Side-chain requirements for a nanobody against a carboxymuconolactone decarboxylase-like protein

The site on this target, a carboxymuconolactone decarboxylase-like domain-containing protein from Pseudomonadota, is a stretch of helices and loops where charged, polar and aliphatic groups lie close together. A binder must cover the nonpolar surface while compensating any polar group that it strips of water. All structures and binding effects described here come from computation, and none has been measured.

Target sequence: MNSGEQTRREVMGDAFVDKAMNQSNLFTEDMQSYINEHCWGSVWQSNAINRKTRSLLTLSCLVALKAPEELKGHIRGAINNGCTLIEIKEALLHTGVYCGAPALQQAFRAANEVLTEMDLIPKDMTNHDSP

Starting nanobody (VHH) sequence: EVQLLESGGGLVQPGGSLRLSCAASGRISGLLFMAWFRQAPGKERELVSEIYSDGRTAYADSVKGRFTISRDNSKNTLYLQMNSLKPEDTAVYYCNAYVKVSSDGYNYWGQGTLVTVSS

A model of the two together, with the target as the first chain:
Amino acid sequence: MNSGEQTRREVMGDAFVDKAMNQSNLFTEDMQSYINEHCWGSVWQSNAINRKTRSLLTLSCLVALKAPEELKGHIRGAINNGCTLIEIKEALLHTGVYCGAPALQQAFRAANEVLTEMDLIPKDMTNHDSP
Amino acid sequence: EVQLLESGGGLVQPGGSLRLSCAASGRISGLLFMAWFRQAPGKERELVSEIYSDGRTAYADSVKGRFTISRDNSKNTLYLQMNSLKPEDTAVYYCNAYVKVSSDGYNYWGQGTLVTVSS
């Protein structure tokens, strides 16, 4: 396993990477290799900023790009890297100020969907849905 | 397999104190956050307090100032110090943890410990 794939697994989780690699075929395998080498094997190898910060930066970019499916994956990655729900919420709100309400709404819908799936969404600090 | 075991519940008079513990055991790569929930008779389970791996804490408004969450990372143990207890604090208290096993995260729940505050 190369260092890019290993880092990808550490951030995104084994289940995520297994699905991506197992669904790969002759058409898509070079794209997976590109991602592992030039993303995870490159900038994600640097410790000049920590992985929490890199995850929040990545979320911000995906809000701006209006890429909700990729955003969902990186919400999981942010949680795995130790970002709190408050940190994620604030990063999305901050980015939305510069990207506009439609991008912000799309980002929150995607984040809410995946965090609900992960059983991490509280209603508020005085009330919670049953698990 | 990760397991959570609560202890410290019991009967206490209003104004009294209790300290709940939750010990996490099993193969754990990391505890991303831990929380206490409670469920009173006839009510839905609600969040009481949570603590993240970086030490940040959050509290339900109804317990803020009276309850203190803490963790001992060397023992993988979560605590809830409950002071100034009121009859409305009567509930089964559940430990919850989001745990990294290898590179994947999972939610675990304890069996619960009963706290009764008699009026």
């Amino acid at each position: 396993m190369n260092s890019g794939e290993q880092t990808r697994r550490e951030v995104m989780g084994d289940a995520f990477v297994d699905k991506a690699m197992n669904q790969s075929n002759l058409f898509t395998e070079d794209m997976q290799s590109y991602i592992n080498e030039h993303c995870w094997g490159s900038v994600w190898q640097s410790n000049a900023i920590n992985r929490k910060t890199r995850s929040l930066l990545t979320l911000s970019c995906l809000v701006a790009l209006k890429a909700p499916e990729e955003l969902k994956g990186h919400i999981r990655g942010a949680i795995n890297n130790g970002c709190t729900l408050i940190e994620i919420k604030e990063a999305l709100l901050h980015t939305g100020v510069y990207c506009g309400a439609p991008a912000l709404q799309q980002a929150f819908r995607a984040a809410n969907e995946v965090l609900t799936e992960m059983d991490l969404i509280p209603k508020d600090m005085t009330n919670h849905d049953s698990p | 397999e990760v397991q959570l075991l609560e202890s410290g519940g019991g009967l206490v008079q209003p104004g009294g104190s209790l300290r709940l513990s939750c010990a996490a055991s099993g193969r754990i790569s990391g505890l991303l956050f831990m929380a206490w929930f409670r469920q009173a008779p006839g009510k839905e389970r609600e969040l009481v307090s949570e603590i993240y791996s970086d030490g940040r804490t959050a509290y339900a408004d109804s317990v803020k100032g009276r309850f203190t969450i803490s963790r001992d990372n060397s023992k993988n143990t979560l605590y809830l110090q409950m002071n100034s207890l009121k009859p409305e604090d009567t509930a089964v208290y559940y430990c919850n943890a989001y745990v990294k096993v290898s590179s994947d995260g999972y939610n675990y729940w304890g069996q619960g410990t009963l706290v009764t505050v008699s009026s």

Residues are numbered sequentially along each chain, not by an antibody scheme. Each design adds a mutation to the reference, the best nanobody so far. The first reference is the starting sequence, for which no reliable binding pose is predicted.

Arg56Val, in CDR2, leaves predicted binding essentially unchanged. The valine only grazes Ser130 and Pro131 at the target's C-terminus, and the arginine has no dependable contacts for comparison. The mutation is not kept.

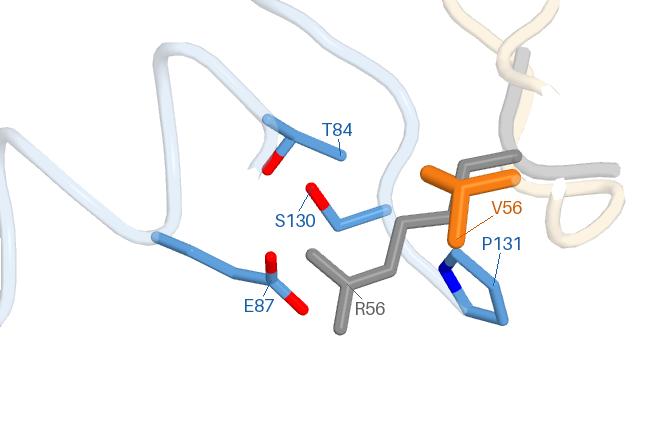
Arg56Val near target Thr84, Glu87, Ser130 and Pro131, with the old side chain in gray, the new one in orange and target residues in blue. In every panel, a dashed line is a polar contact in that particular model; the text counts only contacts that most of the models share.

Asp104Ser, in CDR3, is predicted to impair binding. It removes a negative charge, but neither version settles into a credible pose, so contacts cannot explain the loss. Asp104 stays.

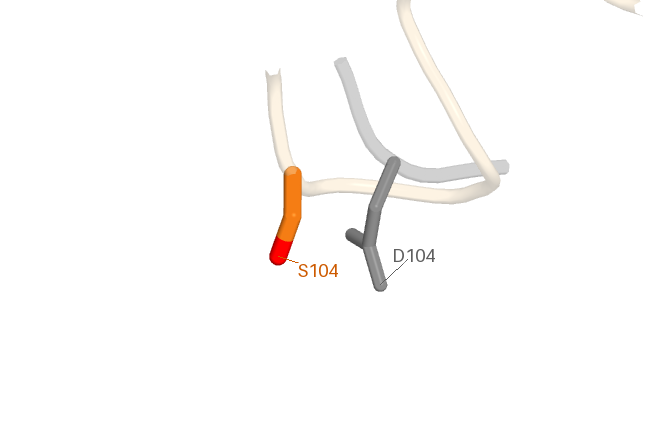
Asp104Ser, with the old binder laid onto the new pose and no target residue near enough to draw.

Ser103Asn, also in CDR3, gives a predicted gain. A defined pose now emerges, in which the asparagine lies against target Arg9, Glu10 and Asp14 and hydrogen-bonds to Asp14. The amide reaches farther than a serine hydroxyl and can donate to a carboxylate, which plausibly anchors the loop on this charged helical patch. This design becomes the reference.

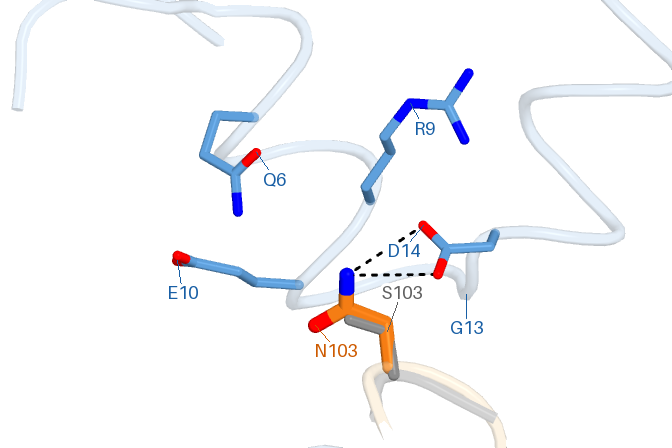
Ser103Asn with target Gln6, Arg9, Glu10, Gly13 and Asp14.

For Tyr52Leu, in CDR2, the predicted effect is neutral. Both side chains rest on target Thr84, but the pose moves. Binder Phe37 and Leu47 reach target Leu85 and Ile86, respectively, and binder Glu50 hydrogen-bonds to Thr84. Meanwhile, binder Asp54 loses its salt bridge with target Lys52 and its unfavorable proximity to Glu87, and the backbone of binder Tyr59 releases target Asp129. These changes appear to cancel, and the reference stands.

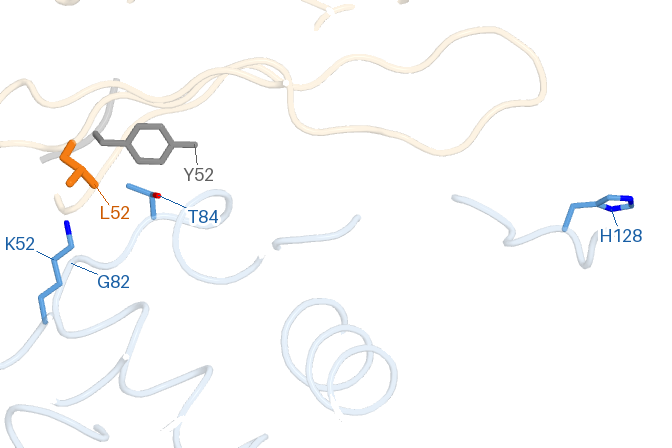
Tyr52Leu with target Lys52, Gly82, Thr84 and His128.

Asn107Ser, in CDR3, is predicted to improve binding greatly. Serine retains the hydrogen bond to the backbone of target Asp119 and also packs against that residue. The nanobody repositions, bringing its framework Arg45 onto target Pro122 and its Leu47 onto Leu85 and Ile86, while giving up the same Asp54 and Tyr59 interactions as the preceding design. The shorter side chain may allow a closer approach without sacrificing the hydrogen bond. The mutation joins Ser103Asn in the reference.

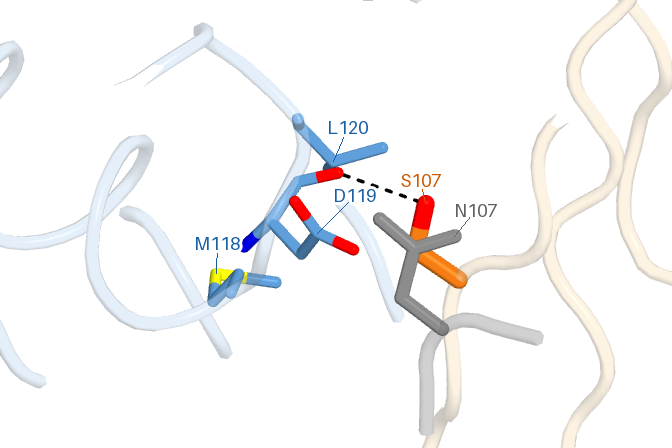
Asn107Ser with target Met118, Asp119 and Leu120.

Tyr52Ala has a positive predicted effect. In the current pose, the tyrosine covers target Gly82, Cys83 and Thr84 and hydrogen-bonds to the Cys83 backbone, whereas alanine merely brushes Thr84. Other binder residues make new contacts: Phe33 with target Thr84, Glu50 with Ile86, and Arg56 with Lys52. Removing bulk probably lets these neighbors settle, something the larger leucine, tried on an earlier reference, may not permit as fully. Ala52 is carried forward.

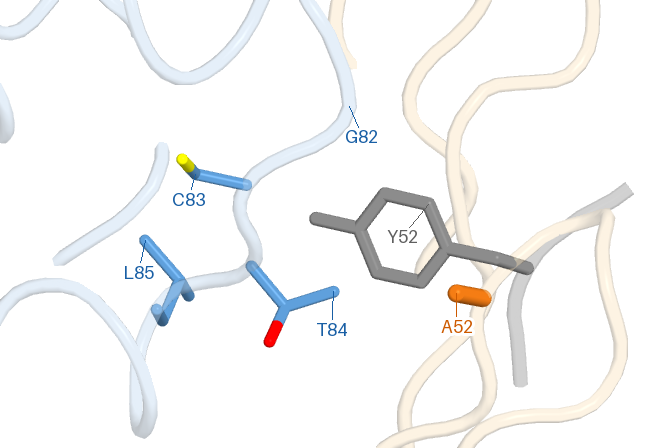
Tyr52Ala with target Gly82, Cys83, Thr84 and Leu85.

Tyr98Leu, in CDR3, brings a predicted loss. Tyrosine spans target Ile79, Met118 and Leu120, while leucine keeps Ile79 and Leu120 but misses Met118. Nearby, binder Leu32 moves from target Ile79 to Asn80, and Phe37 replaces Phe33 against target Leu85. The nonpolar patch seems to need the reach of an aromatic ring, so Tyr98 is retained.

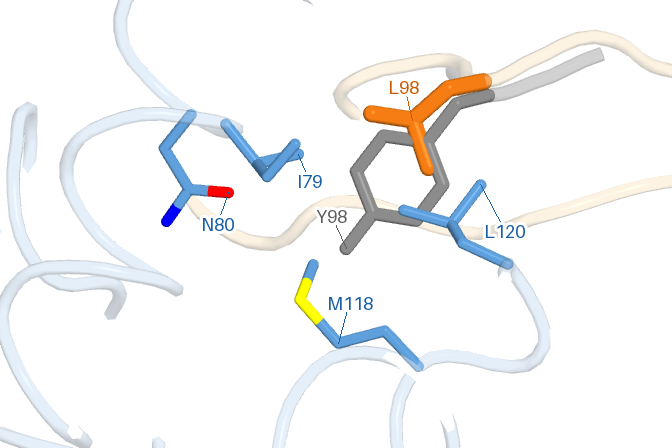
Tyr98Leu with target Ile79, Asn80, Met118 and Leu120.

Glu50Gln, in CDR2, is predicted to impair binding severely. Glutamate packs along target Thr84, Leu85 and Ile86, hydrogen-bonding to Thr84 and to the backbone of Leu85 and Ile86. Glutamine preserves only the Leu85 bond and loses touch with Ile86, and binder Phe33 leaves Thr84 and Leu85. A carboxylate accepts hydrogen bonds through both oxygens, which suits the exposed backbone NH groups at the start of a helix. Replacing one oxygen with a donor likely spoils this match, and the mutation is dropped.

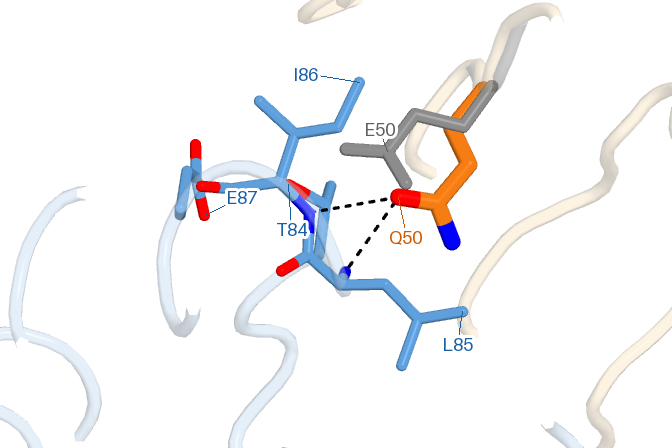
Glu50Gln with target Thr84, Leu85, Ile86 and Glu87.

The predicted effect of Arg56Tyr is negative. Although close to the like-charged target Lys52, the arginine packs against it, forms a salt bridge with Glu87 and hydrogen-bonds to the Gly82 backbone. Tyrosine only packs on Glu87, and a regained salt bridge between binder Asp54 and target Lys52 apparently does not compensate. Arg56 stays. Its value seems specific to this pose, since valine made no difference before a pose was established.

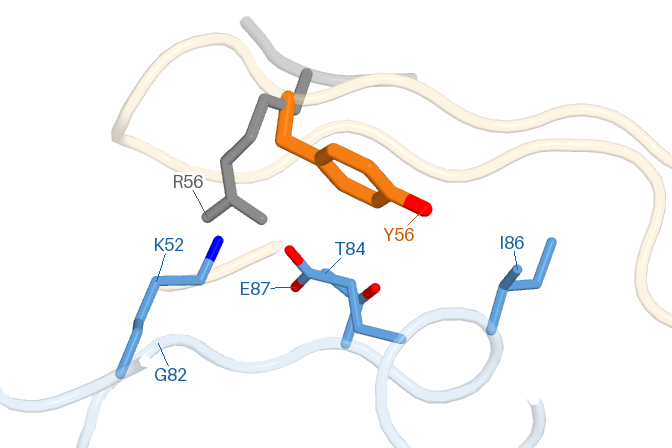
Arg56Tyr with target Lys52, Gly82, Thr84, Ile86 and Glu87.

Ser107Glu causes a large predicted loss. Serine sits against target Asp119 and bonds to its backbone, but with glutamate the complex no longer has a trustworthy pose. A longer, negatively charged side chain beside an aspartate could introduce both crowding and repulsion, though no new contacts are available to confirm this. The reference keeps serine.

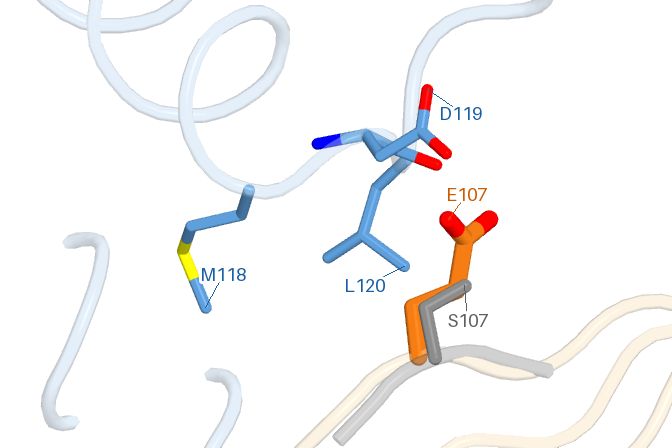
Ser107Glu with target Met118, Asp119 and Leu120.

With Tyr98Trp, predicted binding stays about level. Tryptophan covers target Ile79, Met118 and Leu120 as tyrosine does, and adds a hydrogen bond to Asn80. However, binder Lys100 loses its bond to the Asn80 backbone, and Leu32 slides from Ile79 to Asn80. Taken with the leucine result, this suggests that aromatic coverage of the patch matters more than the choice of ring. The reference is unchanged.

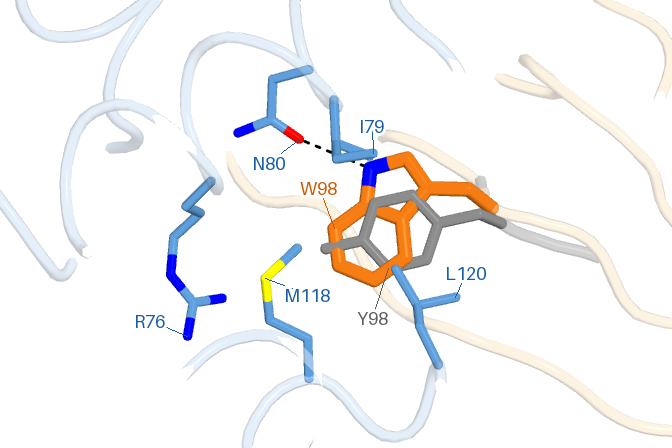
Tyr98Trp with target Arg76, Ile79, Asn80, Met118 and Leu120.

Glu50Leu has a strongly negative predicted effect. The glutamate's hydrogen bonds to target Thr84, Leu85 and Ile86 are impossible for a leucine side chain, and no reliable pose remains. As with glutamine, the likely cause is loss of the carboxylate, despite the nonpolar side chains of the target nearby. Glu50 is kept.

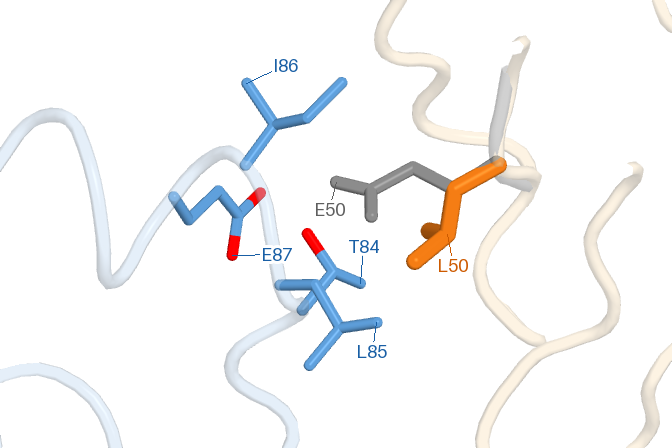
Glu50Leu, with the variant laid onto the earlier design's pose beside target Thr84, Leu85, Ile86 and Glu87.

Ala58Phe, in CDR2, is predicted to impair binding. Alanine touches target Ile86, and phenylalanine extends this contact to Glu87. Binder Tyr98 also gains a hydrogen bond to target Asn80, but Phe33 and Leu47 both come away from target Leu85. The ring may wedge the surfaces apart, trading nonpolar packing for contact with an acidic residue. It is not adopted.

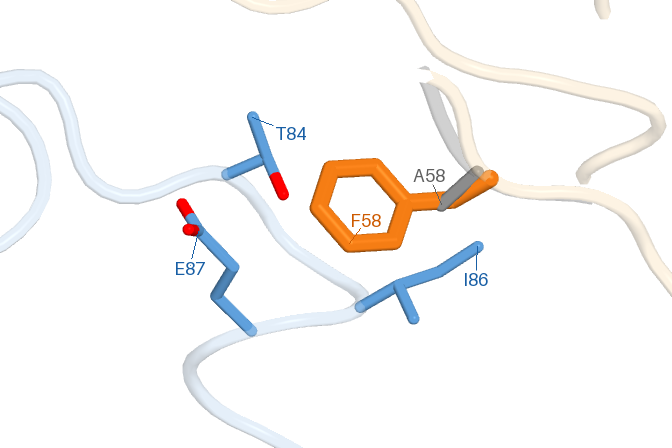
Ala58Phe with target Thr84, Ile86 and Glu87.

Ser107Ile results in a predicted loss. Isoleucine packs on target Met118 and Leu120 but cannot make serine's hydrogen bond to the Asp119 backbone. Binder Phe33 loses target Leu85 and Leu120, and new salt bridges from binder Arg45 to Asp119 and from binder Asp54 to Lys52 do not make up the difference. With the asparagine and glutamate results, this points to a need for a small, neutral hydrogen-bonding group. Ser107 remains.

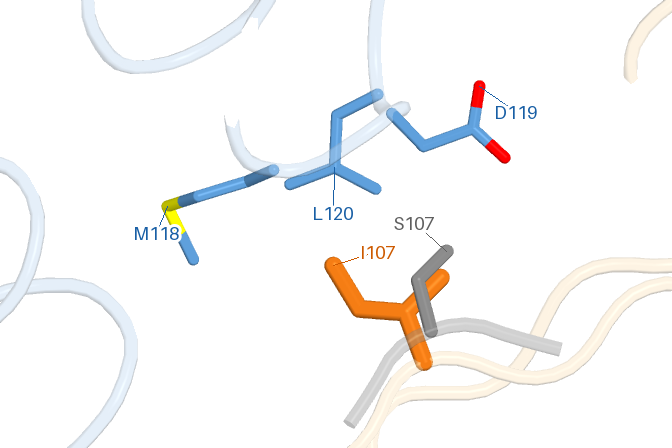
Ser107Ile with target Met118, Asp119 and Leu120.

For Leu32Phe, in CDR1, the predicted effect is negative. Leucine packs on target Ile79, whereas phenylalanine lies on Asn80. Binder Phe33 takes up Ile79 and Ser102 bonds to target Asp14, but Phe33 leaves Thr84, and Glu50 loses its Thr84 hydrogen bond and its packing on Ile86. Leu32 makes the same move to Asn80 in the neutral Tyr98Trp design, so the disturbance around Glu50 is the likelier cause. The mutation is discarded.

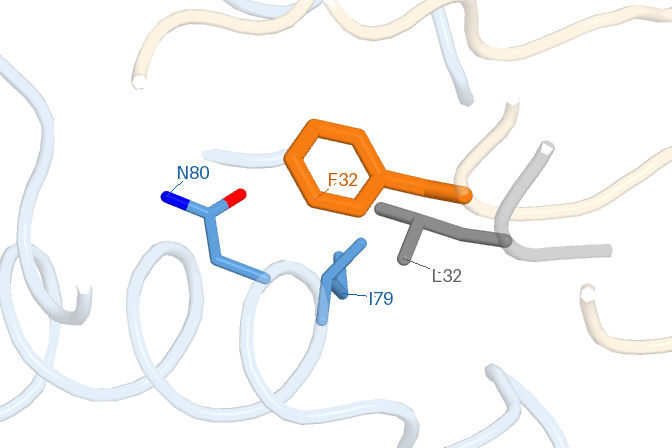
Leu32Phe with target Ile79 and Asn80.

The best design overall is Tyr52Ala/Ser103Asn/Asn107Ser, which has a confidently modelled interface and a large predicted gain in binding over the starting nanobody.

Final sequence: EVQLLESGGGLVQPGGSLRLSCAASGRISGLLFMAWFRQAPGKERELVSEIASDGRTAYADSVKGRFTISRDNSKNTLYLQMNSLKPEDTAVYYCNAYVKVSNDGYSYWGQGTLVTVSS

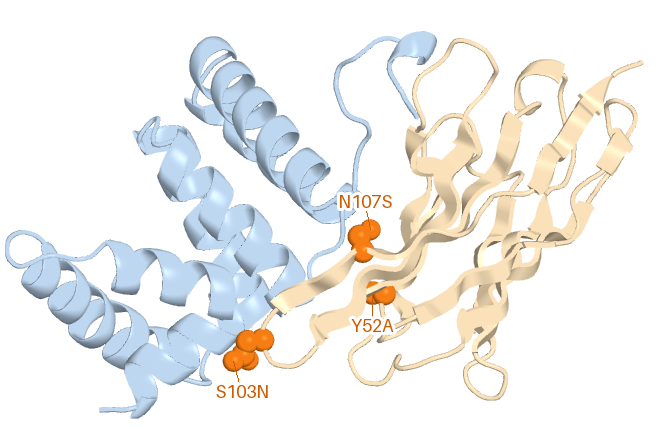
The whole final complex, with the target in pale blue, the binder in pale orange and the side chains that differ from the start as orange spheres.

At the center of this interface, the predictions favor a carboxylate at binder position 50, bonding to target Thr84 and the backbone of Leu85 and Ile86. Binder Phe33, Leu47 and Ala58 supply nonpolar packing around it, and Arg56 pairs with target Glu87. Alanine is preferred to tyrosine at binder positions 52 and to phenylalanine at 58, apparently because it leaves room for this arrangement. The target's Ile79, Met118 and Leu120 call for an aromatic residue at binder position 98, either tyrosine or tryptophan, with Leu32 also covering Ile79.

Along CDR3, the predictions favor polar side chains: Asn103 against target Asp14, with Asp104 retained beside it, and a small serine at 107 against the Asp119 backbone. Framework Arg45 and Trp109 add contacts with target Pro122 and with Asp119 and Leu120, respectively, although neither is tested by mutation. The changes to avoid are replacing the Glu50 carboxylate, placing an acid or a bulky nonpolar group at 107, shrinking the ring at 98 to leucine, and introducing rings at 32, 56 or 58. Extra local contact is not predicted to help when it costs the hydrogen bonds and packing around target Thr84, Leu85 and Ile86.